# Mutating a minibinder against a Bacteroidia transcriptional repressor

The target is a transcriptional repressor from a Bacteroidia bacterium.

Target sequence: MDVHKHILRDKISTGGLKVTPQRVAILETLVQMKNHPTADNIYSKLQKQQPNISLGTVYKTLETLATHGIINKVNTDTGLLRYDAITENHHHLICIDKQDISDYFDQDLDRLLTEYFTHHPIPGFTIKHLKLHIIGSFTRNHKH

Starting binder: QTEGEKELEALGRDMAIELAKMLQKILKDGSLSKKERRKKLRKFRAEAKELVEYHTELAEELAEKEAAEAAQ

Predicted starting complex, target first:
Amino acid sequence: MDVHKHILRDKISTGGLKVTPQRVAILETLVQMKNHPTADNIYSKLQKQQPNISLGTVYKTLETLATHGIINKVNTDTGLLRYDAITENHHHLICIDKQDISDYFDQDLDRLLTEYFTHHPIPGFTIKHLKLHIIGSFTRNHKH
Amino acid sequence: QTEGEKELEALGRDMAIELAKMLQKILKDGSLSKKERRKKLRKFRAEAKELVEYHTELAEELAEKEAAEAAQ
């Protein structure tokens, strides 16, 4: 068993779940894809190596992993549910033209947001995370 | 509508769309013999049944949770 799979098993166990081959396989598939796949995308790729796996098993496993904080669901009004193996705090660019989701990491933005709420606290509310959905479209000419 | 109900509805909609795509692929695949298509449709019906049962189980769990909270 390689070091990569050991890391995946540790993520599952730390999330409070029994480590099973199906949970490891689905999590590994999601991590490898890196493109915010749908349940069907994960199912289709995994089926090449495990032809007897059901779509139901994929949905059940993804829901369980998400409920335990091991993966994140990205729920947008513009498309199907998508899944993200990156649980570190970050933002998403949501491209409405192609229903595509990109990870967006910006330390300057995070610092700015933290500074803003340090000086403008929300009364009676403790902020744990700030996650932006930045909705728009890509252009070939990026002016400004 | 509660947040749990919204999440359940979104999952159900997602499952329905994916099942529709699966069915369309089977019906539109001109390379399948009649026997092969029948076999794939049986598998499709089993997949659809499994997803419907799972969604029903989630709905029952949500209803039980909400009933327990209301009794407090």
């Amino acid at each position: 068993m390689d070091v990569h799979k050991h890391i995946l098993r540790d993520k599952i166990s730390t999330g409070g779940l029994k480590v099973t081959p199906q949970r490891v396989a689905i999590l590994e598939t999601l991590v490898q894809m890196k493109n915010h796949p749908t349940a069907d995308n994960i199912y289709s790729k995994l089926q090449k190596q495990q032809p007897n796996i059901s779509l139901g098993t994929v949905y059940k496993t993804l829901e369980t992993l998400a409920t335990h904080g091991i993966i994140n669901k990205v729920n947008t009004d513009t498309g199907l549910l998508r899944y993200d193996a990156i649980t570190e705090n970050h933002h998403h660019l949501i491209c409405i033209d192609k229903q595509d989701i990109s990870d967006y990491f910006d330390q300057d933005l995070d610092r700015l947001l933290t500074e803003y709420f340090t000086h403008h606290p929300i009364p009676g509310f403790t902020i744990k995370h700030l996650k932006l959905h930045i909705i728009g479209s890509f252009t070939r000419n990026h002016k400004h | 509508q509660t947040e749990g109900e919204k999440e359940l509805e979104a999952l159900g909609r997602d499952m329905a769309i994916e099942l529709a795509k699966m069915l369309q692929k089977i019906l539109k695949d001109g390379s399948l013999s009649k026997k092969e298509r029948r076999k794939k449709l049986r598998k499709f019906r089993a997949e659809a049944k499994e997803l419907v049962e799972y969604h029903t189980e989630l709905a029952e769990e949500l209803a039980e949770k909400e009933a327990a909270e209301a009794a407090q």

All structures and outcomes here come from a predictive model rather than measurement, and real binding may differ.

## Trial 1

Glu47→Tyr + Tyr54→Gln, both in the binder's second helix, was predicted to bind far worse than the starting design. Glu47 had hydrogen-bonded to the target's Tyr43 and Leu55 backbone, while Tyr54 lay against target Lys60. The model could not place the mutant reliably, and either change could have been responsible.

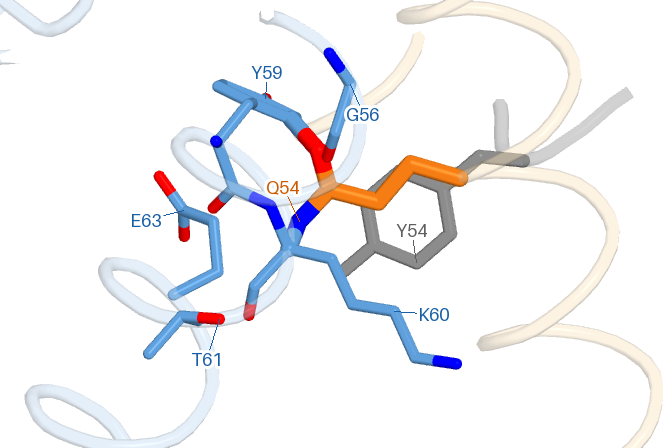
Tyr54→Gln near target Tyr59, Lys60 and Glu63, with the old side chain gray, the new one orange and target residues blue. Dashes in these pictures mark polar contacts in a single prediction; the text goes by what most predictions agree on, which may be fewer bonds.

## Trial 2

Met15→Ile, in the binder's first helix, underperformed the starting design in silico. Both side chains rested against target Tyr59, and binder Glu47 gained contact with target Leu55, so the contacts did not explain the decline.

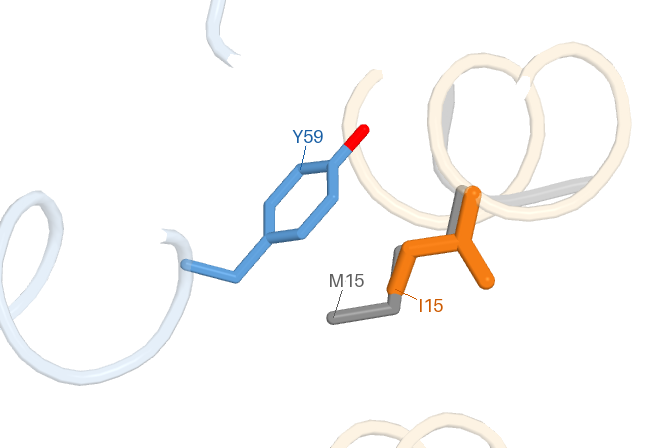
Met15→Ile beside target Tyr59.

## Trial 3

With Asp14→Met + Met15→Val, the binder was much less likely to bind, by the model. No dependable complex emerged. Asp14 had hydrogen-bonded to the target's Tyr59 and Leu81 backbone, which methionine could hardly reproduce, though the shorter valine may also have covered Tyr59 poorly.

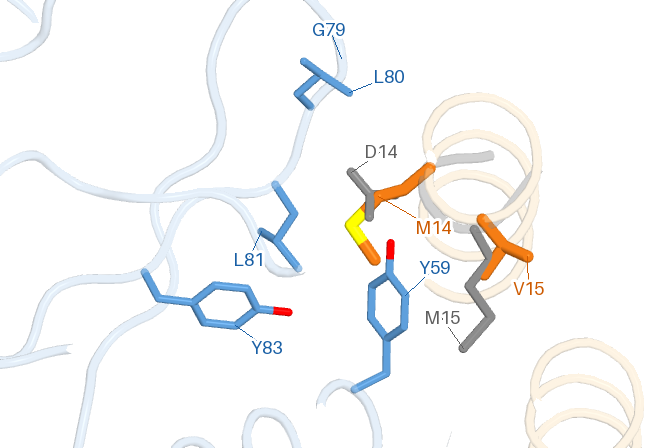
Asp14→Met + Met15→Val with target Tyr59, Leu80 and Leu81.

## Trial 4

Met15→Ile + Tyr54→Trp was predicted to improve binding and became the best design so far. Ile15 kept the contact with target Tyr59. Where the binder's tyrosine had reached only target Lys60, the broader indole spanned Tyr59, Lys60 and Glu63. Since Ile15 alone had been unfavorable, tryptophan probably supplied the gain.

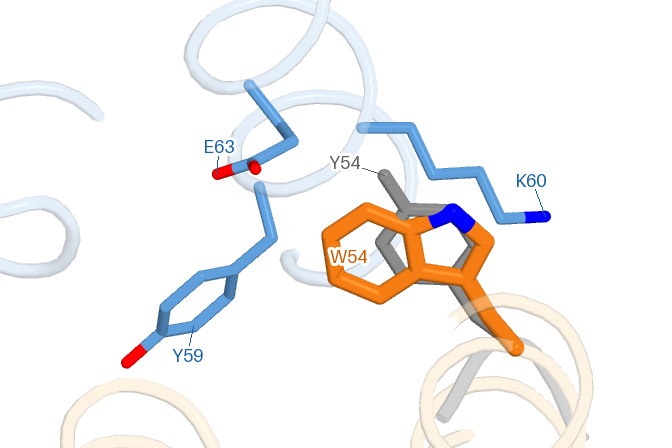
Tyr54→Trp with target Tyr59, Lys60 and Glu63.

## Trial 5

Gln24→Glu + Lys25→Arg outperformed the best design so far in silico, and both mutations were kept. Neither of these first-helix positions had engaged the target consistently. Glu24 still did not, but Arg25 formed a salt bridge with target Asp40. Because the two changed together, the bridge could not be given the credit.

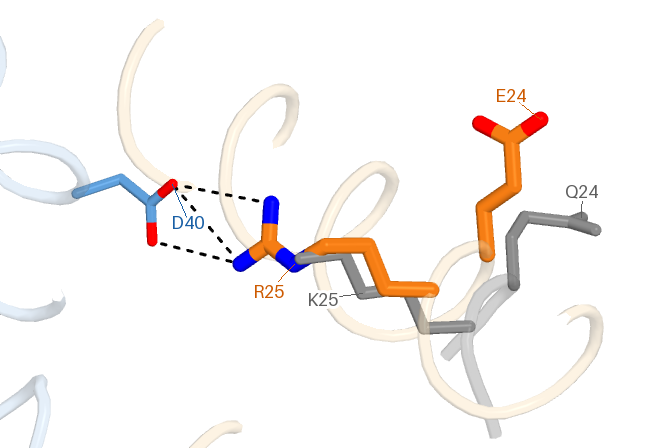
Gln24→Glu + Lys25→Arg with target Asp40.

## Trial 6

Asp14→Pro + Ile15→Arg was computed to be highly unfavorable. The binding mode became uncertain. Proline removed Asp14's hydrogen-bonding side chain and may have distorted the first helix, while arginine put a charge where a hydrophobic residue had met target Tyr59.

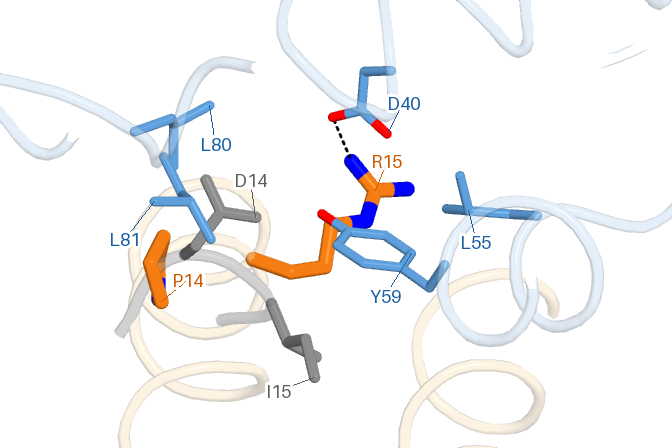
Asp14→Pro + Ile15→Arg with target Tyr59, Leu80 and Leu81.

## Trial 7

Trp54→Leu was predicted to bind worse than the best design so far. Leucine still reached target Tyr59 and Lys60, but not Glu63. Other contacts rearranged, and the salt bridges from binder Arg25 to target Asp40 and binder Glu50 to target Lys60 disappeared. A broad aromatic face seemed to seat the second helix better.

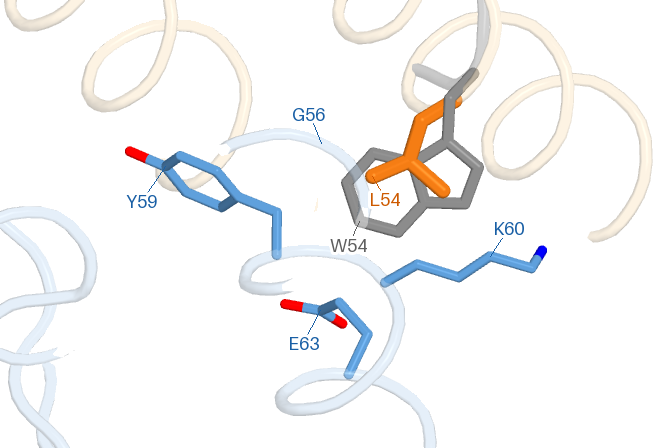
Trp54→Leu with target Tyr59, Lys60 and Glu63.

## Trial 8

Arg25→Phe made the design less likely to bind, by the model. The salt bridge to target Asp40 gave way to a ring with no lasting partner, and binder Asp14 lost its hydrogen bond to target Tyr59. A hydrophobic group was probably a poor match for this position near an acid.

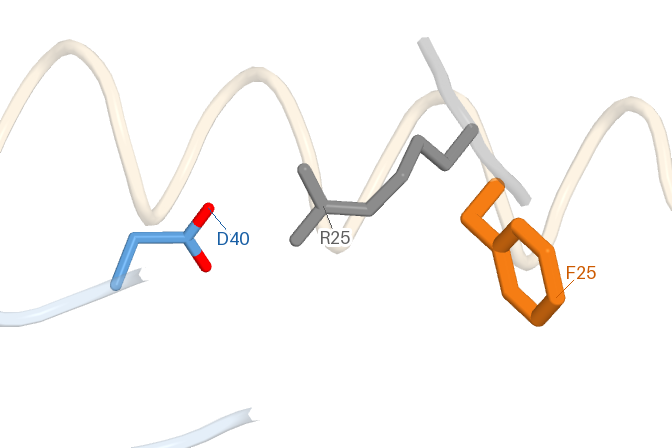
Arg25→Phe with target Asp40.

## Trial 9

Glu18→Thr was computed to be favorable and was carried forward. The glutamate, in the first helix, had hydrogen-bonded to target Thr38 and touched Leu80, but it held a negative charge close to Asp40. Threonine stayed against Asp40 without that repulsion and hydrogen-bonded to target Tyr59, which plausibly explained the gain. Binder Ile17 also picked up target Gly79.

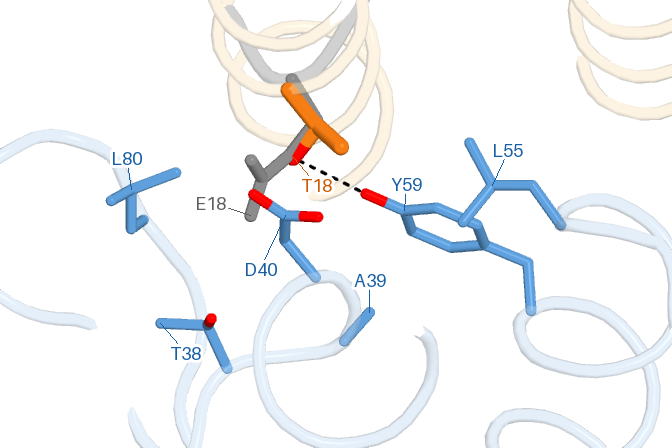
Glu18→Thr with target Thr38, Asp40, Tyr59 and Leu80.

## Trial 10

Asp14→Asn + Leu51→Glu was predicted to impair binding severely. The model found no convincing arrangement of the two chains. Asparagine kept Asp14's shape but lost its charge, and glutamate put a carboxylate where Leu51 had covered target Leu55, Gly56 and Tyr59. Burying that charge would be costly, although the two effects could not be separated.

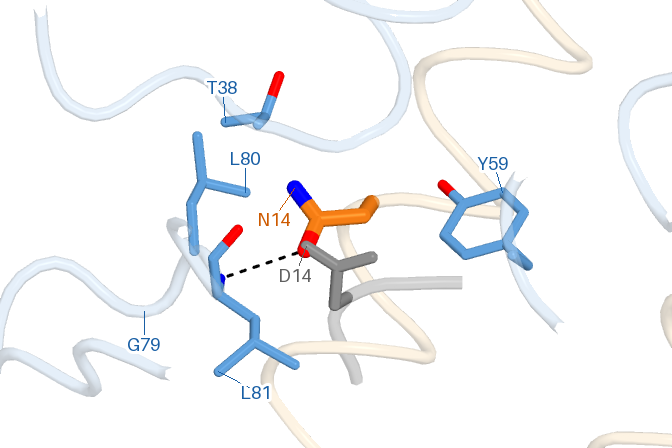
Asp14→Asn with target Tyr59, Leu80 and Leu81.

## Trial 11

Arg13→Ser + Asp14→Tyr underperformed badly in silico. The resulting complex was too uncertain to interpret. Arg13 had only grazed target Gly79, so the likelier cause was swapping the compact, hydrogen-bonded Asp14 for a bulky ring beside target Leu80 and Leu81.

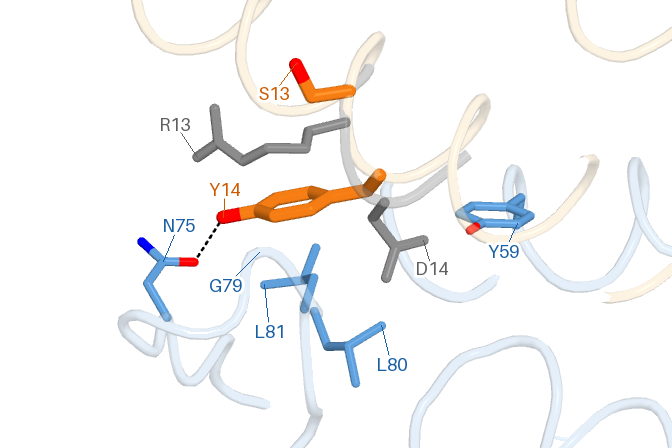
Arg13→Ser + Asp14→Tyr with target Tyr59, Gly79, Leu80 and Leu81.

## Trial 12

Glu47→Asp + Trp54→Tyr left predicted binding about the same and was not adopted. Tyrosine held target Lys60 and Glu63 but let go of Tyr59, while Asp47 settled against target Leu55, which the glutamate had by now only skimmed. New hydrogen bonds, from binder Lys43 to target Tyr43 and binder Glu50 to target Ser54, may have compensated for the smaller ring.

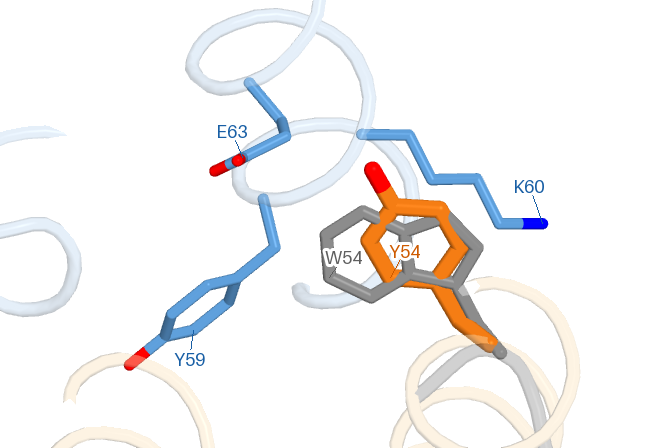
Trp54→Tyr with target Tyr59, Lys60 and Glu63.

## Trial 13

After Leu11→Gln, the design was predicted to bind much worse. This first-helix leucine had lain against target Tyr59 and Leu81. Glutamine kept Leu81 and hydrogen-bonded to target Glu63, but left Tyr59, and binder Leu51 lost target Gly56. Even a new salt bridge from binder Glu7 to target Lys73 apparently could not repay the lost hydrophobic contact.

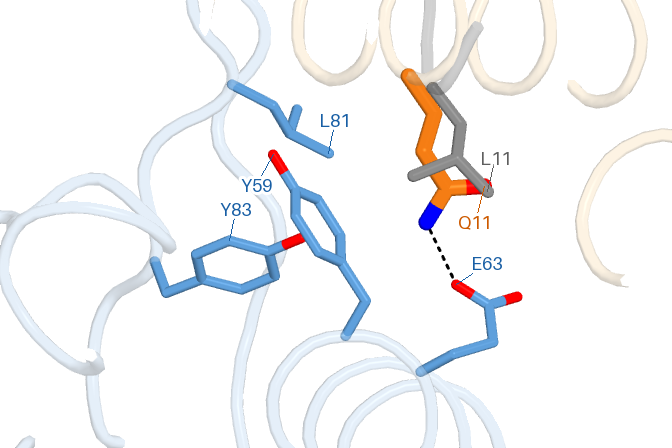
Leu11→Gln with target Tyr59, Glu63 and Leu81.

## Trial 14

Thr18→Lys was computed to be strongly unfavorable. Lysine formed a salt bridge with target Asp40 and reached Tyr43 and Leu55, but gave up threonine's hydrogen bond to Tyr59. The binder shifted, pulling its Leu11 and Asp14 off target Leu81. Despite the complementary charge, the side chain was probably too long for this site.

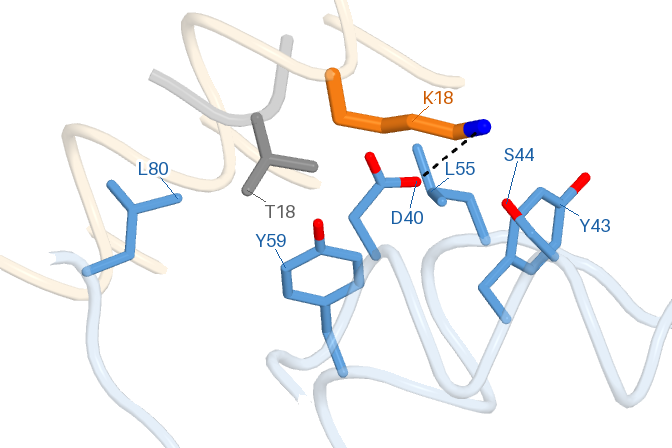
Thr18→Lys with target Asp40, Tyr43, Leu55 and Tyr59.

## Trial 15

Arg25→Lys + Glu50→Phe performed on a par with the best design so far in silico, and was not retained. The binder's salt bridges to target Asp40 and Lys60 both vanished. Phe50 instead leaned on target Gly56 and Lys60, and binder Glu47 engaged target Ser54 and Leu55, perhaps offsetting any loss.

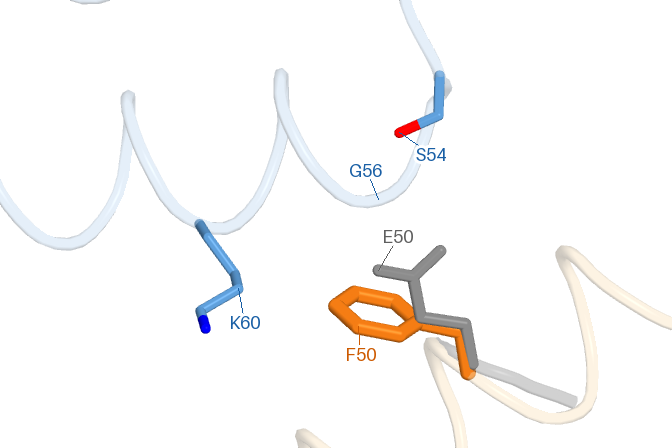
Glu50→Phe with target Ser54, Gly56 and Lys60.

## Trial 16

Arg25→Lys alone made no appreciable difference to predicted binding, and arginine stayed. Lysine made no persistent contact with the target, so the bridge to target Asp40 appeared dispensable. Phenylalanine's earlier penalty may therefore have reflected its bulky, uncharged ring more than the missing bridge.

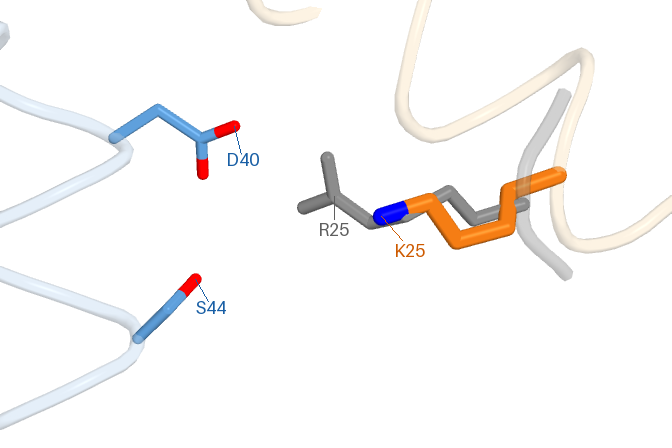
Arg25→Lys with target Asp40 and Ser44.

## Trial 17

Lys43→Ile was computed to be essentially neutral and was not kept. The second-helix lysine had merely brushed target Tyr43, Gln47 and Pro51, and isoleucine found no regular partner. Binder Glu47 gained contact with the target's Ser54 and Leu55 backbone, to no evident benefit.

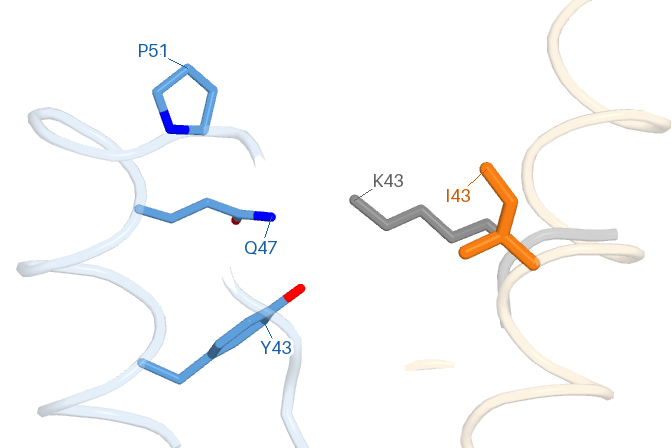
Lys43→Ile with target Tyr43, Gln47 and Pro51.

## The final design and what the target wants

The best design overall came from trial 9 and carried Met15→Ile + Glu18→Thr + Gln24→Glu + Lys25→Arg + Tyr54→Trp. It was predicted to bind far better than the start, with a confidently modelled interface.

Final binder: QTEGEKELEALGRDIAITLAKMLERILKDGSLSKKERRKKLRKFRAEAKELVEWHTELAEELAEKEAAEAAQ

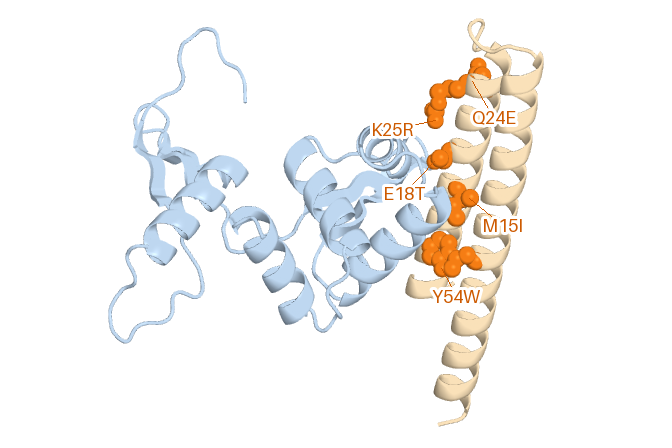
The whole final complex, with the target pale blue, the binder pale orange and side chains differing from the start as orange spheres.

The predictions favored a binder that surrounded target Tyr59 with both helices. Binder Leu11, Ile15 and Leu51 provided hydrophobic cover, although isoleucine was never shown to beat methionine at 15. Position 54 did best with a large aromatic, tryptophan spanning target Tyr59, Lys60 and Glu63; tyrosine kept pace only alongside Asp47.

Short polar side chains on the binder completed the core. Asp14 hydrogen-bonded to the target's Tyr59 and Leu81 backbone, and every replacement fared far worse in the model, though always with a second mutation. Position 18 favored small, neutral threonine between target Asp40 and Tyr59. The rim was more forgiving: binder position 25 accepted arginine or lysine, 43 tolerated isoleucine, and 50 took phenylalanine when tried with Lys25.

The predictions argued against glutamine at binder position 11, long charged residues at 18, phenylalanine at 25 and leucine at 54, and less directly against charges at 15 and 51. They did not favor gaining a salt bridge or hydrogen bond at the expense of the fit around target Tyr59 and Leu81.